Client: My target is a stress-response A/B barrel domain-containing protein from Helotiales incertae sedis, possibly just one domain of it, and my binder is a nanobody, numbered sequentially along its chain.

Target: MIPIKVCKRMLALRQNCIHPTTKEPYIVDSTGGRDNSPEGHQGAFSHAFVSHFRNEEDRRYYLEEDPAHLAFVESLKDIIQNVRVVDYTPDVF

Starting nanobody: EVQLVESGGGVVQPGGSLRLSCVASRISISDTAMAWYRQTPGNQRDWLATILKSGKTRYADSVKGRFTVSRDNAKNTVYLQMNSLRPEDTALYYCRDLLNAYWGQGTLVTVSS

Where is the site?

Consultant: Mostly on target helices, around Pro67, Leu70, Ala71, Phe72, Glu74 and Ser75, with Arg9 and a loop residue, Lys23, also involved. The structures and outcomes here all come from prediction, and no binding has been measured.

Client: In the nanobody's CDR2, Leu52 rests against target Ala71 and Glu74. Is binding impaired by Leu52Phe?

Consultant: Not at all; it's predicted to be enhanced. Phenylalanine keeps both contacts and reaches target Leu70, so the larger ring probably covers more hydrophobic surface. This candidate becomes the parent, the design that mutations are made on and compared with.

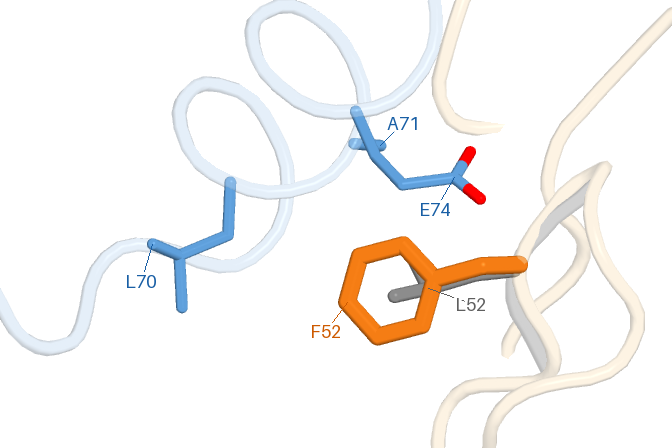
Leu52Phe beside Leu70, Ala71 and Glu74, with the old side chain gray, the new one orange and target residues blue. The close-ups each come from a single predicted structure, whose polar contacts are dashed; the text goes by what most predictions agree on, which may be fewer bonds.

Client: In CDR3, Leu98 lies on target Pro67 and Ala71, and Leu99 on Arg9, Ala71, Phe72 and Ser75. What happens to binding if we go with Leu98Val and Leu99Lys?

Consultant: Predicted binding gets much weaker, and no reliable pose emerges. Shortening one leucine and putting a positive charge near target Arg9 could each be responsible.

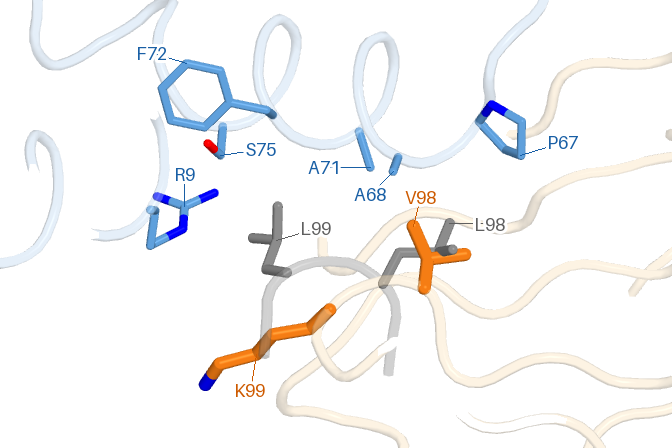
Leu98Val and Leu99Lys with target Arg9, Pro67, Ala71 and Phe72.

Client: Ala101 in CDR3 only grazes target Asn16. Would Ala101Leu be a gain or a loss?

Consultant: A predicted loss. Leucine packs against Asn16, and the nanobody's Arg96 gains a hydrogen bond to that residue, so the contacts don't explain the result.

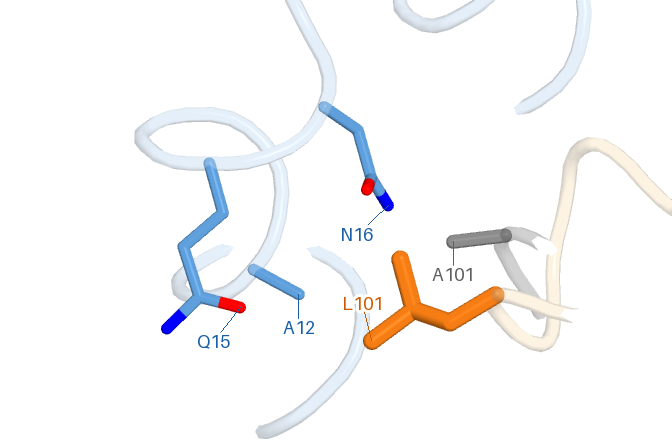
Ala101Leu near target Ala12, Gln15 and Asn16.

Client: Ser54 in CDR2 hydrogen-bonds to target Glu74, both through a backbone contact and through a second bond. Could Ser54His cost the binder some of its grip?

Consultant: No, the modelled grip stays about as before. Histidine keeps the backbone bond and trades the other for packing, while the nanobody's Arg96 loses its bond to the target's Asn16 backbone. The serine hydroxyl seems dispensable, but the parent stands.

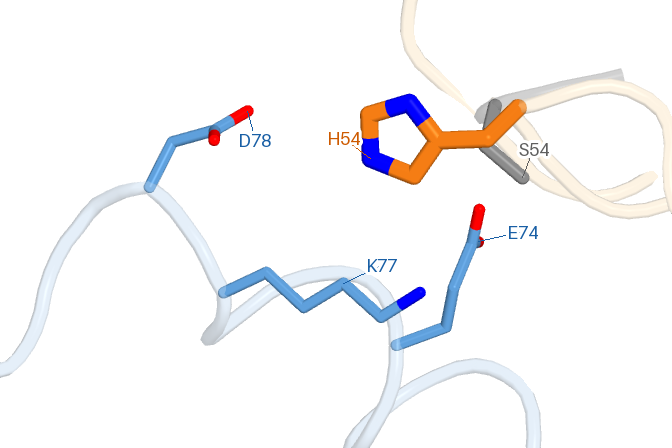
Ser54His with target Glu74, Lys77 and Asp78.

Client: Phe52 covers target Leu70, Ala71 and Glu74, and Leu98 meets Pro67 and Ala71. True or false: the Phe52Leu, Leu98Phe variant binds less tightly than the parent.

Consultant: True, far less tightly by prediction, with no trustworthy pose. Leu52 was compatible with a pose in the starting design, so I suspect the bulky ring at 98, though it isn't tested alone.

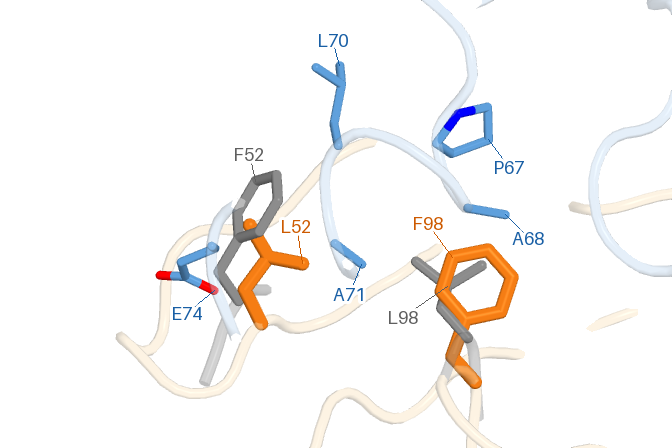
Phe52Leu and Leu98Phe around target Pro67, Leu70, Ala71 and Glu74.

Client: Take the two CDR3 leucines, which together span target Arg9, Pro67, Ala71, Phe72 and Ser75. Is binding impaired by Leu98Phe with Leu99Asn?

Consultant: Yes, severely, in the prediction. Phe98 lies on target Pro67, Ala68 and Ala71, but Asn99 holds only Arg9, by packing and a hydrogen bond, and the nanobody's Asn100 loses its own bond to Arg9. The new polar contact probably can't replace the hydrophobic cover of Ala71 and Phe72, although either mutation may contribute.

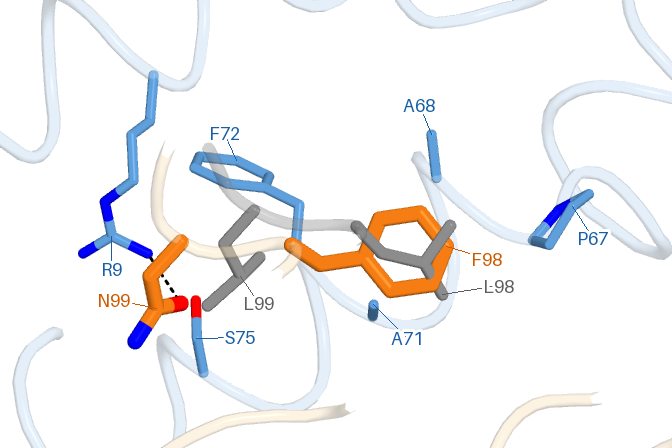
Leu98Phe and Leu99Asn with target Arg9, Pro67, Ala71 and Phe72.

Client: Leu98 sits on target Pro67 and Ala71, and Asn100, also in CDR3, hydrogen-bonds to Arg9. What happens with Leu98Tyr and Asn100Phe?

Consultant: Expected binding falls sharply, and the nanobody can't be placed with confidence. Two aromatic rings may crowd the loop, and phenylalanine can't supply asparagine's side-chain hydrogen bond.

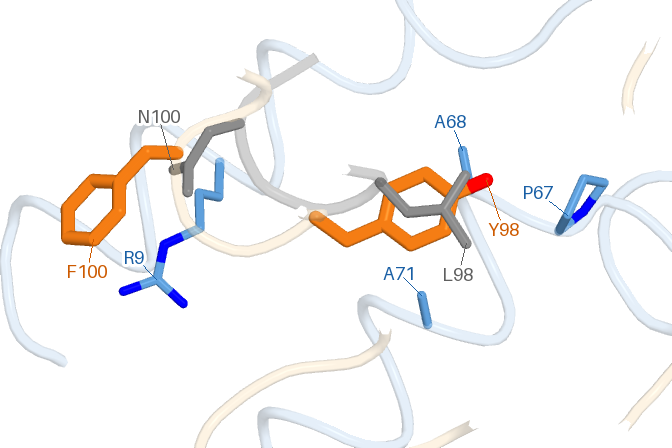
Leu98Tyr and Asn100Phe near target Arg9, Pro67, Ala68 and Ala71.

Client: Ala33 in CDR1 touches target Ala71, and Ser54 bonds to Glu74. Would Ala33Ile with Ser54Gln be a gain or a loss?

Consultant: A large computed loss. Ile33 still meets Ala71, but Gln54 gives up both bonds and just brushes target Lys77. The nanobody's Phe52 also leaves Leu70 and Ala71, and its Leu99 leaves Phe72. The branched isoleucine may wedge the surfaces apart, but I can't separate its effect from glutamine's.

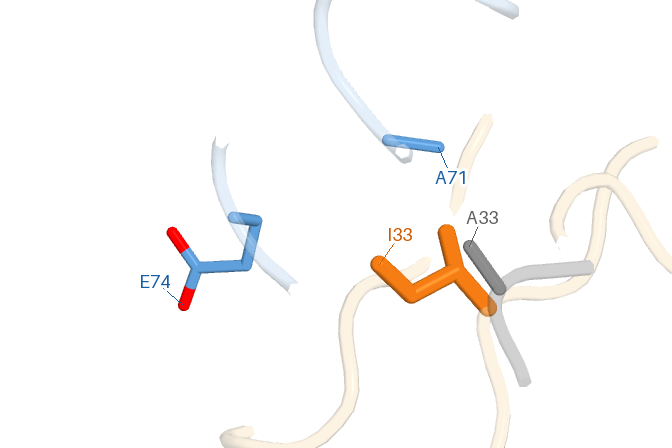
Ala33Ile beside target Ala71 and Glu74.

Client: Ala33 rests on target Ala71, while Lys53 in CDR2 scarcely reaches Glu74 in the parent. Could Ala33Gly with Lys53Met cost some grip?

Consultant: No, the predicted grip tightens. Gly33 hardly touches Ala71, while Met53 makes a backbone hydrogen bond to Glu74 and packs against it and target Ser75. Removing a methyl may let the uncharged methionine settle closer, but the credit belongs to the pair. Both go into the new parent.

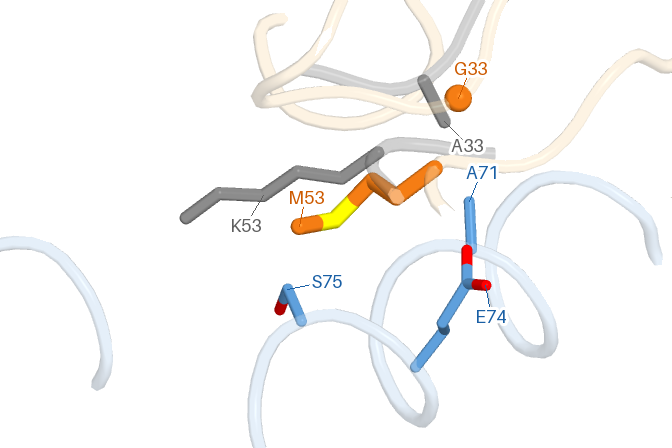
Ala33Gly and Lys53Met with target Ala71, Glu74 and Ser75.

Client: So Met53 engages target Glu74 and Ser75. True or false: the Met53Arg variant binds less tightly than the parent.

Consultant: True, it's predicted to bind less tightly. Arginine keeps the backbone bond and the Ser75 contact, but stops packing on Glu74 and forms no salt bridge. Despite the nearby acid, this position seems to value packing over positive charge.

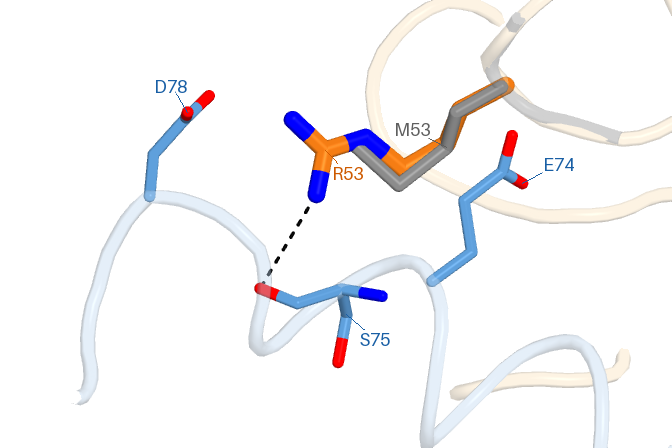
Met53Arg near target Glu74, Ser75 and Asp78.

Client: Arg58 in CDR2 hydrogen-bonds to the target's Glu64 backbone and leans on Leu70. Is binding impaired by Arg58Lys?

Consultant: No, modelled binding is preserved. Lysine keeps the bond and drops the Leu70 contact, suggesting that either long hydrogen-bond donor serves. The parent retains arginine.

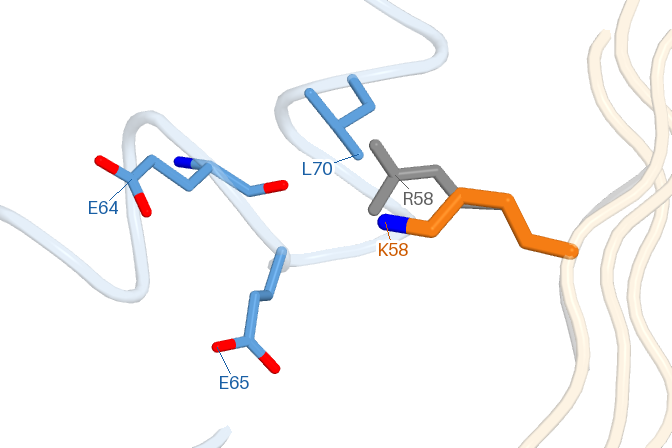
Arg58Lys with target Glu64, Glu65 and Leu70.

Client: Phe52 lies across target Leu70, Ala71 and Glu74, and Ala101 skims Asn16. What happens if we go with Phe52Leu and Ala101Lys?

Consultant: Predicted binding gets weaker. Leu52 keeps Leu70 and Ala71 but misses Glu74, Lys101 only skims Asn16, and the nanobody's Asn100 loses its bond to target Arg9. That fits the earlier preference for phenylalanine, though the lysine may hurt too.

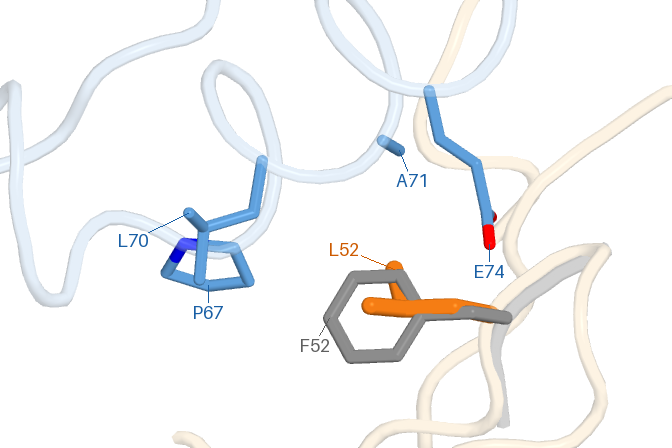
Phe52Leu beside target Pro67, Leu70, Ala71 and Glu74.

Client: In this parent Leu98 contacts target Pro67, Ala68 and Ala71, and Asn100 bonds to Arg9. Would Leu98Lys with Asn100Ser be a gain or a loss?

Consultant: A heavy predicted loss, with no dependable pose. Lysine would bring a charge onto a nonpolar patch, and serine may be too short to reach Arg9.

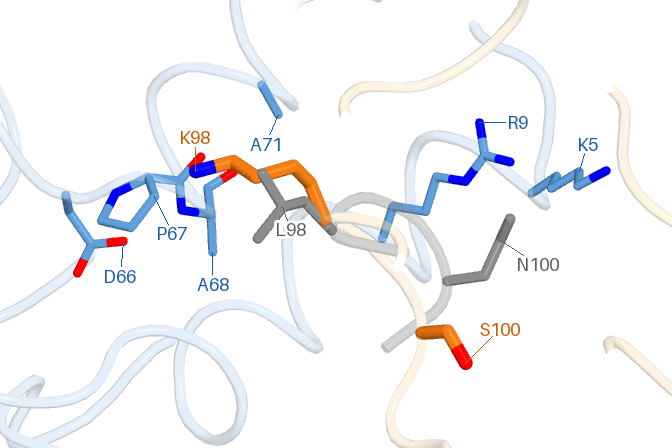
Leu98Lys and Asn100Ser, laid onto the parent's pose, near target Arg9, Pro67, Ala68 and Ala71.

Client: Asn100 has that bond to target Arg9, and Ala101 has slight contact with Asn16. Could Asn100Asp with Ala101Gly cost some grip?

Consultant: No, the computed grip tightens. Asp100 forms a salt bridge with Arg9, while Gly101 remains at the fringe of Asn16. Pairing opposite charges in a similar shape is the likely reason, though glycine's flexibility could help. Both mutations carry forward into the parent.

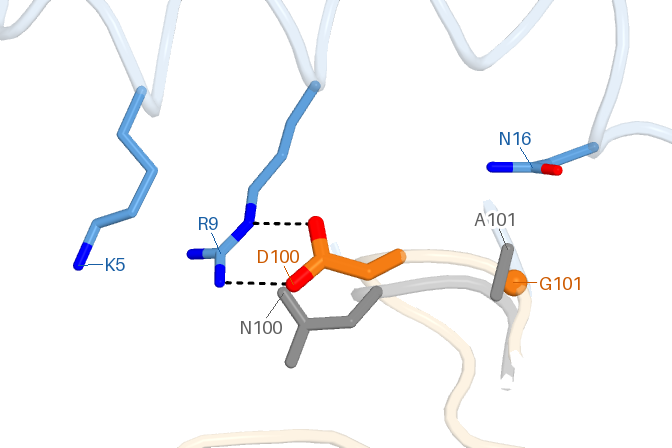
Asn100Asp and Ala101Gly with target Lys5, Arg9 and Asn16.

Client: Leu98 still covers target Pro67, Ala68 and Ala71. True or false: the Leu98Thr variant binds less tightly than the parent.

Consultant: True, and by a wide predicted margin. Threonine only grazes target Asn16 and Ala71. Elsewhere, Phe52 gains target Pro67, Arg58 loses its bond to target Glu64, and Arg96 bonds differently to Asn16. This lone mutation shows that Leu98 matters, probably because a short, polar side chain can't fill its place.

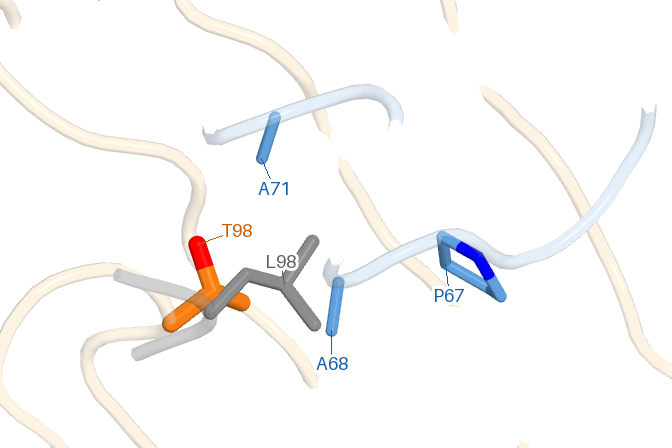
Leu98Thr against target Pro67, Ala68 and Ala71.

Client: Gly33 is just in reach of target Ala71, and Phe52 spans Leu70, Ala71 and Glu74. Is binding impaired by Gly33Ala with Phe52Tyr?

Consultant: Yes, predicted binding is impaired. Ala33 adds no real contact, and Tyr52 keeps Ala71 and Glu74 but loses Leu70. The nanobody's Met53 also lets go of Glu74, and its Arg58 of Glu64. The added hydroxyl or methyl may nudge CDR2 out of position.

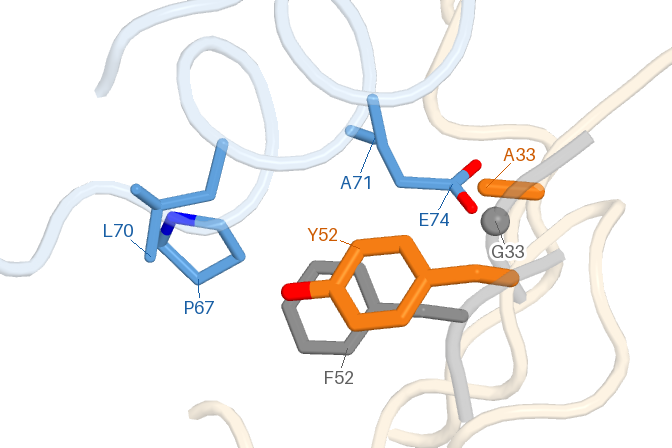
Gly33Ala and Phe52Tyr near target Pro67, Leu70, Ala71 and Glu74.

Client: Phe52 has those same three contacts, and Asp100 pairs with target Arg9. What happens with Phe52Tyr and Asp100Gly?

Consultant: Expected binding gets weaker. Tyr52 again misses Leu70, Met53 and Ser54 lose their backbone bonds to target Glu74, and Gly100 gives up the salt bridge, merely brushing Asn16. New backbone bonds from the nanobody's Asp31 to Arg9 and its Leu99 to Asn16 apparently don't compensate. Either mutation could account for the drop.

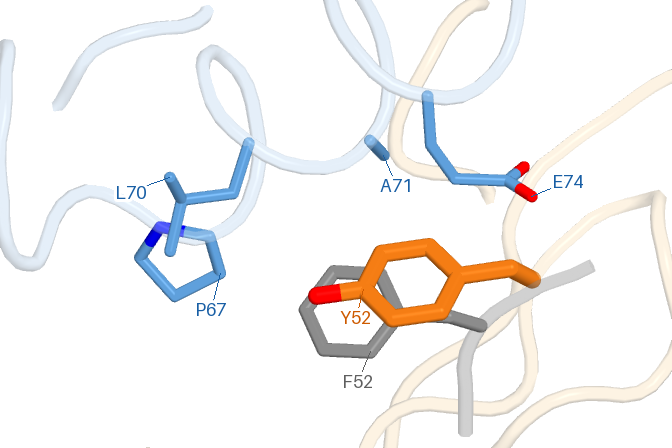
Phe52Tyr with target Pro67, Leu70, Ala71 and Glu74.

Client: Which design is best overall?

Consultant: The one carrying Ala33Gly, Leu52Phe, Lys53Met, Asn100Asp and Ala101Gly. It's predicted to bind far better than the start, with a confidently modelled interface.

Final nanobody: EVQLVESGGGVVQPGGSLRLSCVASRISISDTGMAWYRQTPGNQRDWLATIFMSGKTRYADSVKGRFTVSRDNAKNTVYLQMNSLRPEDTALYYCRDLLDGYWGQGTLVTVSS

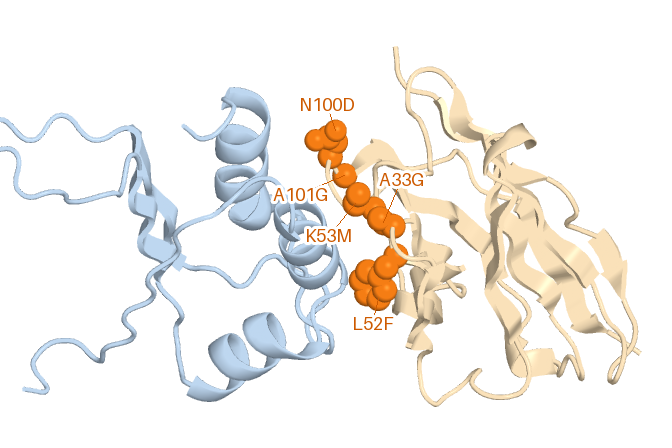
The whole final complex, with the target pale blue, the nanobody pale orange and the side chains that differ from the start as orange spheres.

Client: What does this target want from a binder?

Consultant: The predictions favor a hydrophobic core around target Ala71: nanobody Leu98 on Pro67 and Ala68, Leu99 toward Phe72, and Phe52 across Leu70 and Glu74. Around it, they favor methionine at 53 against target Glu74 and Ser75, and aspartate at 100 facing Arg9. Glycines at 33 and 101 suit the best design, though each arrived with another mutation.

There is latitude at 54, where serine or histidine keeps the backbone bond to target Glu74, and at 58, where arginine or lysine reaches the Glu64 backbone. The framework contacts, Gln44 and Asp46 with target Lys23 and Trp47 with Pro67, persist but go untested, as does the role of Arg96 at target Asn16.

The predictions argue against arginine at 53, bulk at 101 and, less firmly, bulk at 33 or tyrosine at 52. Above all, avoid replacing the CDR3 leucines: every candidate that does so has far weaker predicted binding, although Leu99 is only ever changed together with Leu98.